# Designing a minibinder against serine acetyltransferase

The target was a serine acetyltransferase from Bacteroidota, possibly a single domain of the enzyme. Its binding site combined a helical surface rich in aromatic and aliphatic side chains with neighbouring loops and a little strand.

Target sequence: MRKCQKGGVFKFFWMILLRWCMFKTGIQIPYQTTIGEGLYIAHFGNIIINPGAKIGKNFTIAAGALVGFTLGKRIGHPTIGDNVRMCTNSMVIGKVTIGNNVLIAPGAFCNFDVPDNCIVIGNPGTIIQRTSSPTAKYNGAFVVENYQC

Starting binder, a helical protein of 72 residues: SEEEREEMNRVMRQISILLMSLVKKGKVSEKEVDAIFEMGIKMYKEVEGAEENEKVLLQLYKEFREFAKSQQ

Predicted starting complex, target first:
């Protein structure tokens, strides 16, 4: 007899495993979060992504990083484009749009919109415009590289 | 449905990423992760209409093996 053809049994198995993994790792990436293909975790550690965030392809995120909701001035959750890298302890919060090919430097705080091909550095964050992608060399799973400002 | 299939693909992808983290931390062995992937693939092979889910899981397993190799 074939095993249960209903998605419920497979969903139950995967959801329990997912919950166990999140508990054991401290990485909180809800399955409800829309994240494009090519997600890469550069440094494993506490990572928190709000379920309402929308994230494009080839997103890289490192330990201590936060993609968060805010009830402050820009109420809501972020929309993040393709080929974005969030370095260690960086934060993107609120109803902001992060463009494509953006690097959020270590420790940077971003609660504003960021155009394509930019680096955000500092707390409070400052935009540094580039003519080409600052993240192009970091694309791909399991590539460990340090960005040096 | 197609939405349910896509949801499961997202869940499986997130599990794969978290399992890599657990292996790197030494909390789960590579052999245990192999068993999880192989069991999931076997489950989908036994179910008519689950070919796309099986295909995705096979790709995720390949990516896990590349990750494990890179940790040597």
């Amino acid at each position: 007899m074939r095993k249960c053809q209903k998605g419920g049994v497979f969903k139950f198995f995967w959801m329990i495993l997912l919950r166990w993994c999140m508990f054991k790792t401290g990485i909180q990436i809800p399955y409800q979060t829309t994240i494009g293909e090519g997600l890469y975790i550069a440094h494993f550690g506490n990572i928190i992504i709000n379920p309402g965030a929308k994230i494009g392809k080839n997103f890289t995120i490192a330990a201590g990083a936060l993609v968060g909701f805010t009830l402050g001035k820009r109420i809501g959750h972020p929309t993040i484009g393709d080929n974005v890298r969030m370095c260690t302890n960086s934060m993107v919060i609120g109803k902001v749009t992060i463009g494509n090919n953006v690097l959020i430097a270590p420790g940077a705080f971003c609660n504003f919109d960021v155009p394509d091909n930019c680096i955000v550095i500092g707390n409070p964050g400052t935009i540094i415009q580039r003519t080409s992608s600052p993240t192009a060399k970091y694309n791909g799973a399991f590539v460990v590289e340090n960005y040096q400002c | 449905s197609e939405e349910e299939r896509e949801e499961m693909n997202r869940v499986m992808r997130q599990i794969s990423i978290l399992l890599m983290s657990l292996v790197k931390k030494g909390k789960v062995s590579e052999k245990e992760v192999d068993a999880i992937f192989e069991m999931g693939i076997k489950m989908y092979k036994e179910v008519e209409g689950a070919e796309e889910n099986e295909k995705v899981l096979l790709q995720l397993y390949k990516e896990f093996r590349e990750f494990a190799k890179s940790q040597q």

All structures and binding outcomes described here were computed rather than measured. Each variant was built from, and compared with, the best design so far, called the template.

1. Changing Q to N at position 14, in the binder's first helix, greatly improved predicted binding. Glutamine had rested against target L18, I29 and Y31 and hydrogen-bonded to the Y31 backbone. Asparagine stayed against I29 and bonded to the backbone of I29 and P30 instead, suggesting that the shorter amide suited this loop better. This variant became the template.

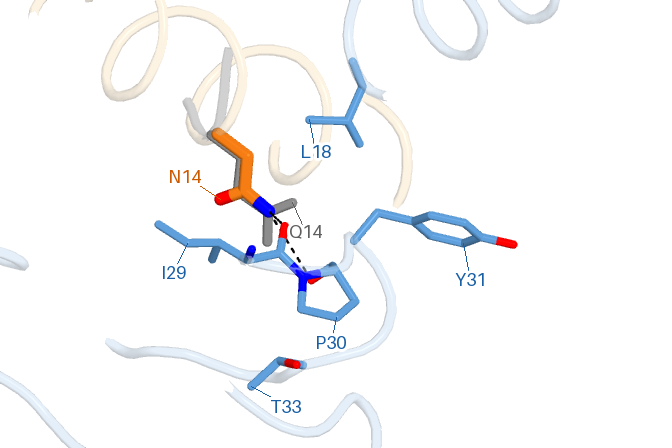
Q to N at position 14, with the old side chain gray, the new one orange, and target L18, I29, P30, Y31 and T33 blue. In every panel, a dashed line is a polar contact in that particular model; some don't hold up in repeat predictions, and the text doesn't count them.

2. Y to V at position 44, in the second helix, was predicted to be damaging. Tyrosine had contacted target F10 and W14, with a hydrogen bond to W14. Valine reached only F10, probably being too short to span both rings, and had no hydroxyl to offer.

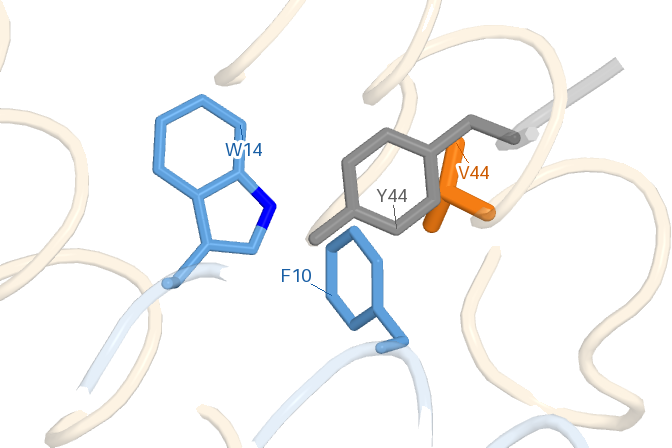
Y to V at position 44, beside target F10 and W14.

3. With K to H at position 25, late in the first helix, the variant scored far below the template. Lysine had hydrogen-bonded to the backbone of target T25, whereas histidine lay against target H43 and F44. Ring contacts, and new contacts from its neighbours, apparently could not replace the long, flexible amine.

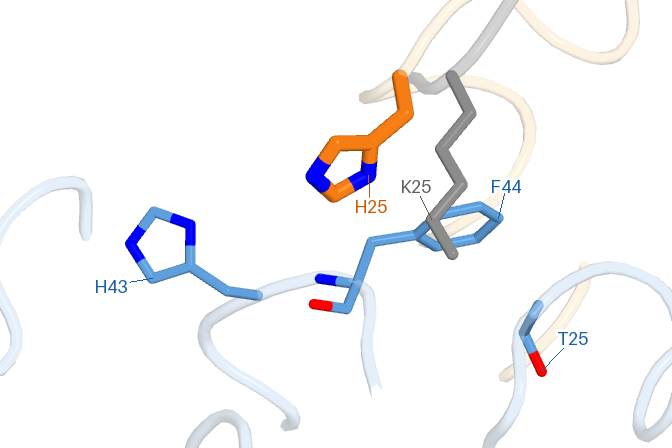
K to H at position 25, near target T25, H43 and F44.

4. I to M at position 15, in the first helix, sharply reduced predicted binding. Isoleucine had touched target W14, L17 and L18, and methionine kept only the first two. A compact, branched side chain may have filled this hydrophobic patch better than a flexible one.

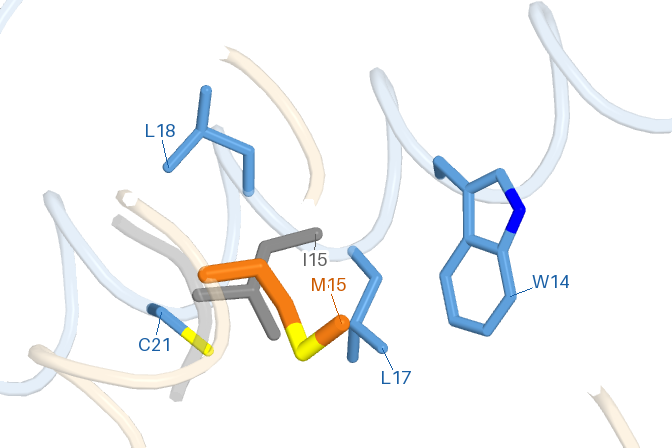
I to M at position 15, with target W14, L17, L18 and C21.

5. The variant carrying R to N at position 13 was expected to be a weaker binder. From the first helix, arginine had touched target I35 and hydrogen-bonded to the backbone of I35 and G36. Asparagine made no lasting contact, presumably because it fell short of that loop.

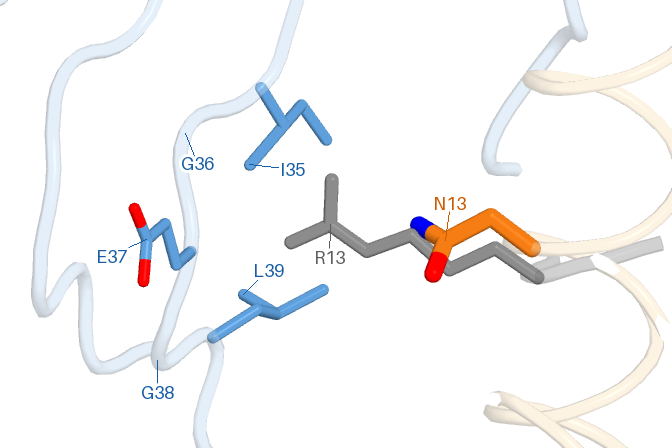
R to N at position 13, near target I35, G36 and E37.

6. Y to F at position 44 and E to F at position 46, both in the second helix, together reduced predicted binding. Binder F44 still touched target W14 but lost the hydrogen bond and the contact with target F10. Binder E46 had only grazed target K6, and its replacement found no consistent partner. The missing hydroxyl was a plausible cause, as in variant 2, but the two changes were not separated.

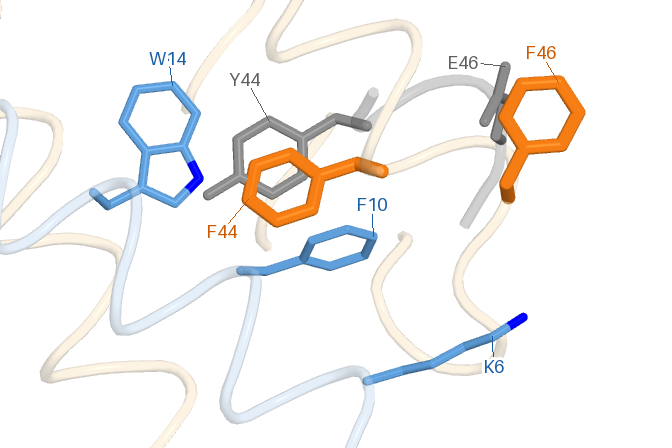
Y to F at position 44 and E to F at position 46, with target K6, F10 and W14.

7. V to L at position 11, in the first helix, was predicted to be deleterious. Both side chains met target W14, M15, L18 and Y31, so their own contacts did not explain the result. Among nearby shifts, binder R13 lost its bond to the target G36 backbone, and binder N14 exchanged its bond to target I29 for one to T33. The extra bulk may have nudged the helix.

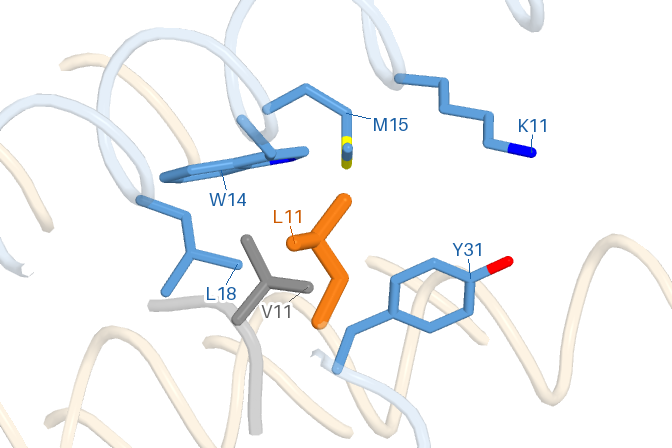
V to L at position 11, among target W14, M15, L18 and Y31.

8. I to R at position 17, also in the first helix, scored below the template. Isoleucine had lain against target L39 and I41. Arginine kept L39 and bonded to the backbone of target I35 and G36, while binder R13 lost those same bonds. It seemed to displace its neighbour while giving up a hydrophobic contact.

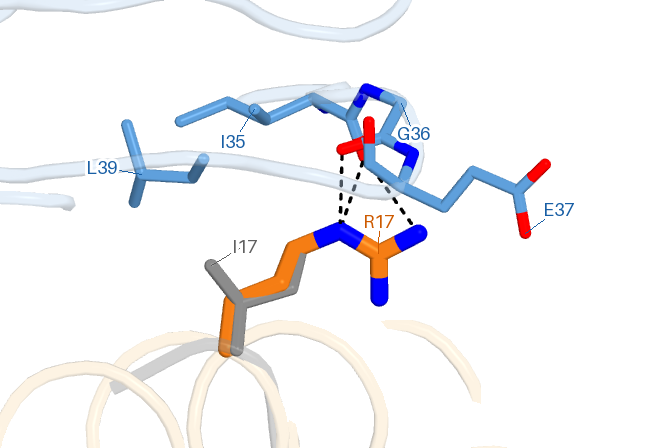
I to R at position 17, with the old binder overlaid on the new pose near target I35, G36 and L39.

9. Predicted binding was greatly reduced by L to Y at position 18 of the first helix. Leucine had nestled among target C21, M22, T25 and I27. Tyrosine reached target L18 and I29 and bonded to the backbone of I27 and I29, while binder N14 lost its packing against I29. Despite the new bonds, the ring may have crowded this pocket.

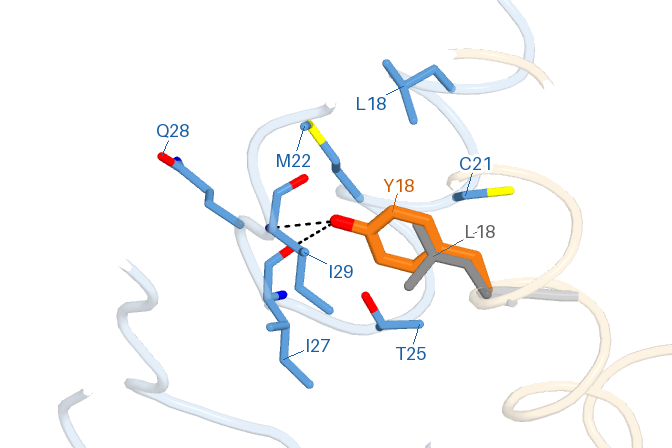
L to Y at position 18, with the old binder overlaid on the new pose near target C21, M22, I27 and I29.

10. S to I at position 21, in the first helix, was predicted to be highly advantageous. Serine had touched only target F44. Isoleucine bridged target I41 and F44, and binder K25 also came against that ring. Better burial of this nonpolar surface was the likely reason, and the variant became the template.

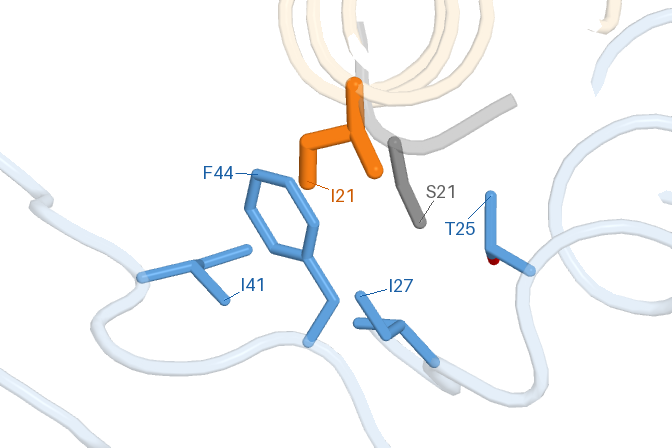
S to I at position 21, with target T25, I27, I41 and F44.

11. With R to H at position 10, in the first helix, the design was expected to be a much weaker binder. Arginine had hydrogen-bonded to the backbone of target Y31 and rested on T34. Histidine merely touched Y31, suggesting that it lacked the reach or geometry for that bond.

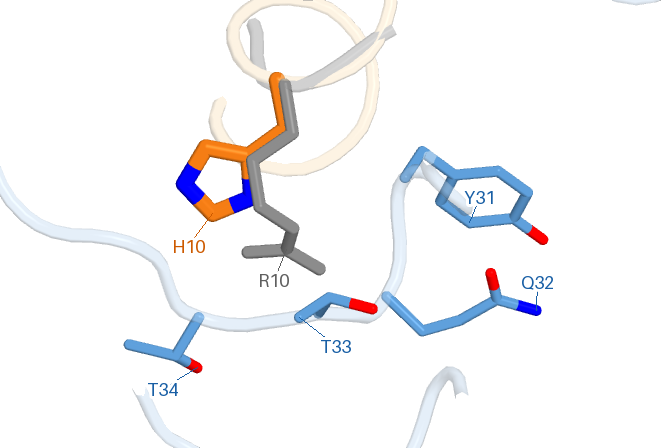
R to H at position 10, beside target Y31, Q32, T33 and T34.

12. R to F at position 10 scored far below the template. The binder could not be placed reliably, so its new contacts were unknown. Phenylalanine's side chain could not have supplied arginine's bond to target Y31, a possible weakness shared with the histidine variant.

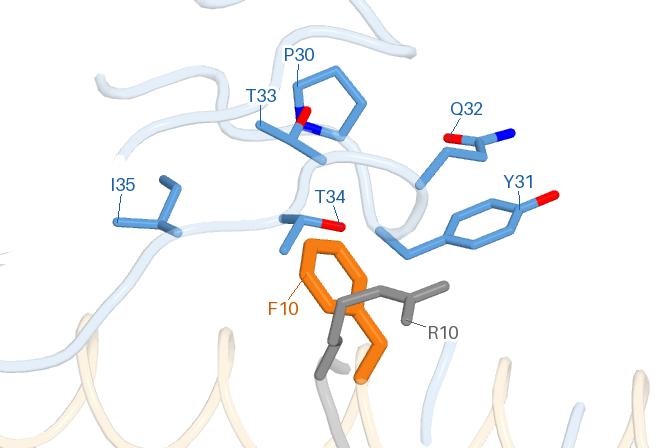
R to F at position 10, with the target loop from P30 to I35.

13. V to L at position 11 together with M to W at position 43 improved predicted binding. Leucine kept valine's partners, target W14, M15, L18 and Y31. In the second helix, methionine had touched only target F10, whereas tryptophan spread across F10, F13 and W14. Broader aromatic packing was a plausible contributor, since leucine alone had scored below an earlier template, but tryptophan was never tested alone. Both changes entered the template.

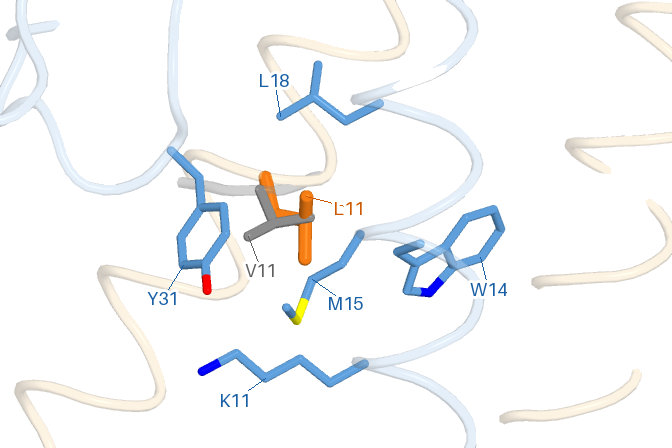
V to L at position 11, with target K11, W14, M15, L18 and Y31.

14. L to V at position 18 was predicted to be severely damaging. Leucine had contacted target C21, M22, I27 and I29, but the valine variant gave no trustworthy arrangement to compare. Taken with the tyrosine result, this hinted at a pocket that suited a medium-sized side chain.

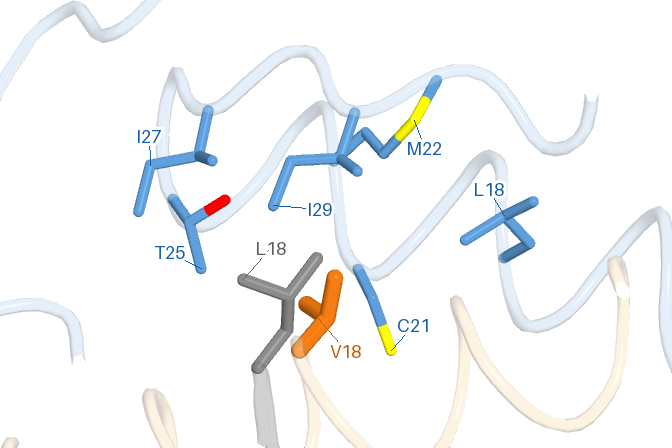
L to V at position 18, near target C21, M22, I27 and I29.

15. Changing N to L at position 14 reduced predicted binding. Leucine retained contact with target L18 and I29 and added Y31, but lost the bond to the I29 backbone. Binder R13 also lost its bonds to target I35 and G36. Since glutamine had likewise lacked the I29 bond, that interaction may have underlain the preference for asparagine.

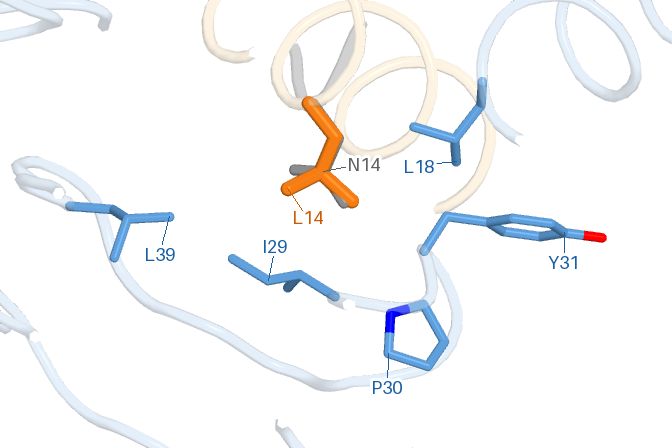
N to L at position 14, beside target L18, I29, P30 and Y31.

16. E to D at position 63 with F to M at position 67, both in the third helix, scored far below the template. Neither position held a stable contact with the target before or after. Binder R10 lost a bond to the target T33 backbone, but the contacts did not explain so large a drop, and neither change could be singled out.

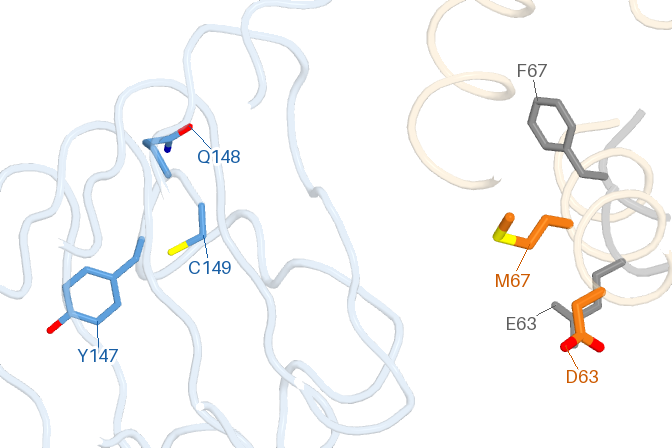
E to D at position 63 and F to M at position 67, with target Y147, Q148 and C149.

The best design overall was variant 13, which was expected to be a much stronger binder than the start and had a confidently predicted interface. It carried V to L at position 11, Q to N at position 14, S to I at position 21 and M to W at position 43.

Final sequence: SEEEREEMNRLMRNISILLMILVKKGKVSEKEVDAIFEMGIKWYKEVEGAEENEKVLLQLYKEFREFAKSQQ

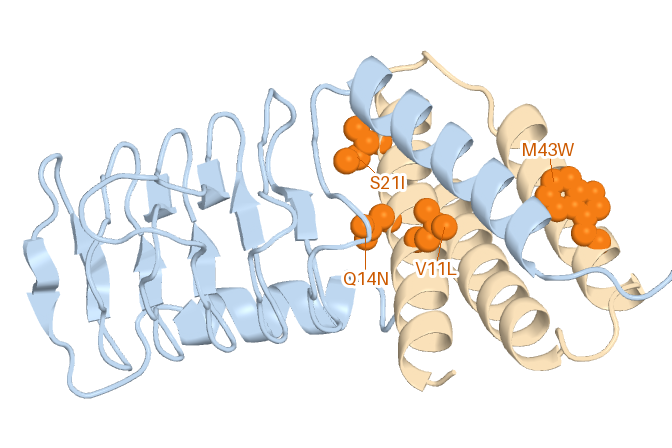
The whole final complex, with the target pale blue, the binder pale orange and the side chains that differ from the start as orange spheres.

The predictions favored a first helix that offered hydrogen bonds to the target's loop backbone and nonpolar side chains to its hydrophobic surface. The polar role suited long arginines at binder positions 10 and 13, a short asparagine at 14 and lysine at 25. The packing role suited isoleucine at 15, 17 and 21 and leucine at 18. On the second helix, binder W43 and Y44 covered the target's aromatic cluster of F10, F13 and W14, with L11 and W43 favored as a pair.

The predictions argued against putting rings at binder positions 10 or 25, shortening 13, placing glutamine or leucine at 14, methionine at 15 or arginine at 17, and enlarging or shrinking 18. They also favored keeping tyrosine at 44 and leaving the pair at 63 and 67 alone.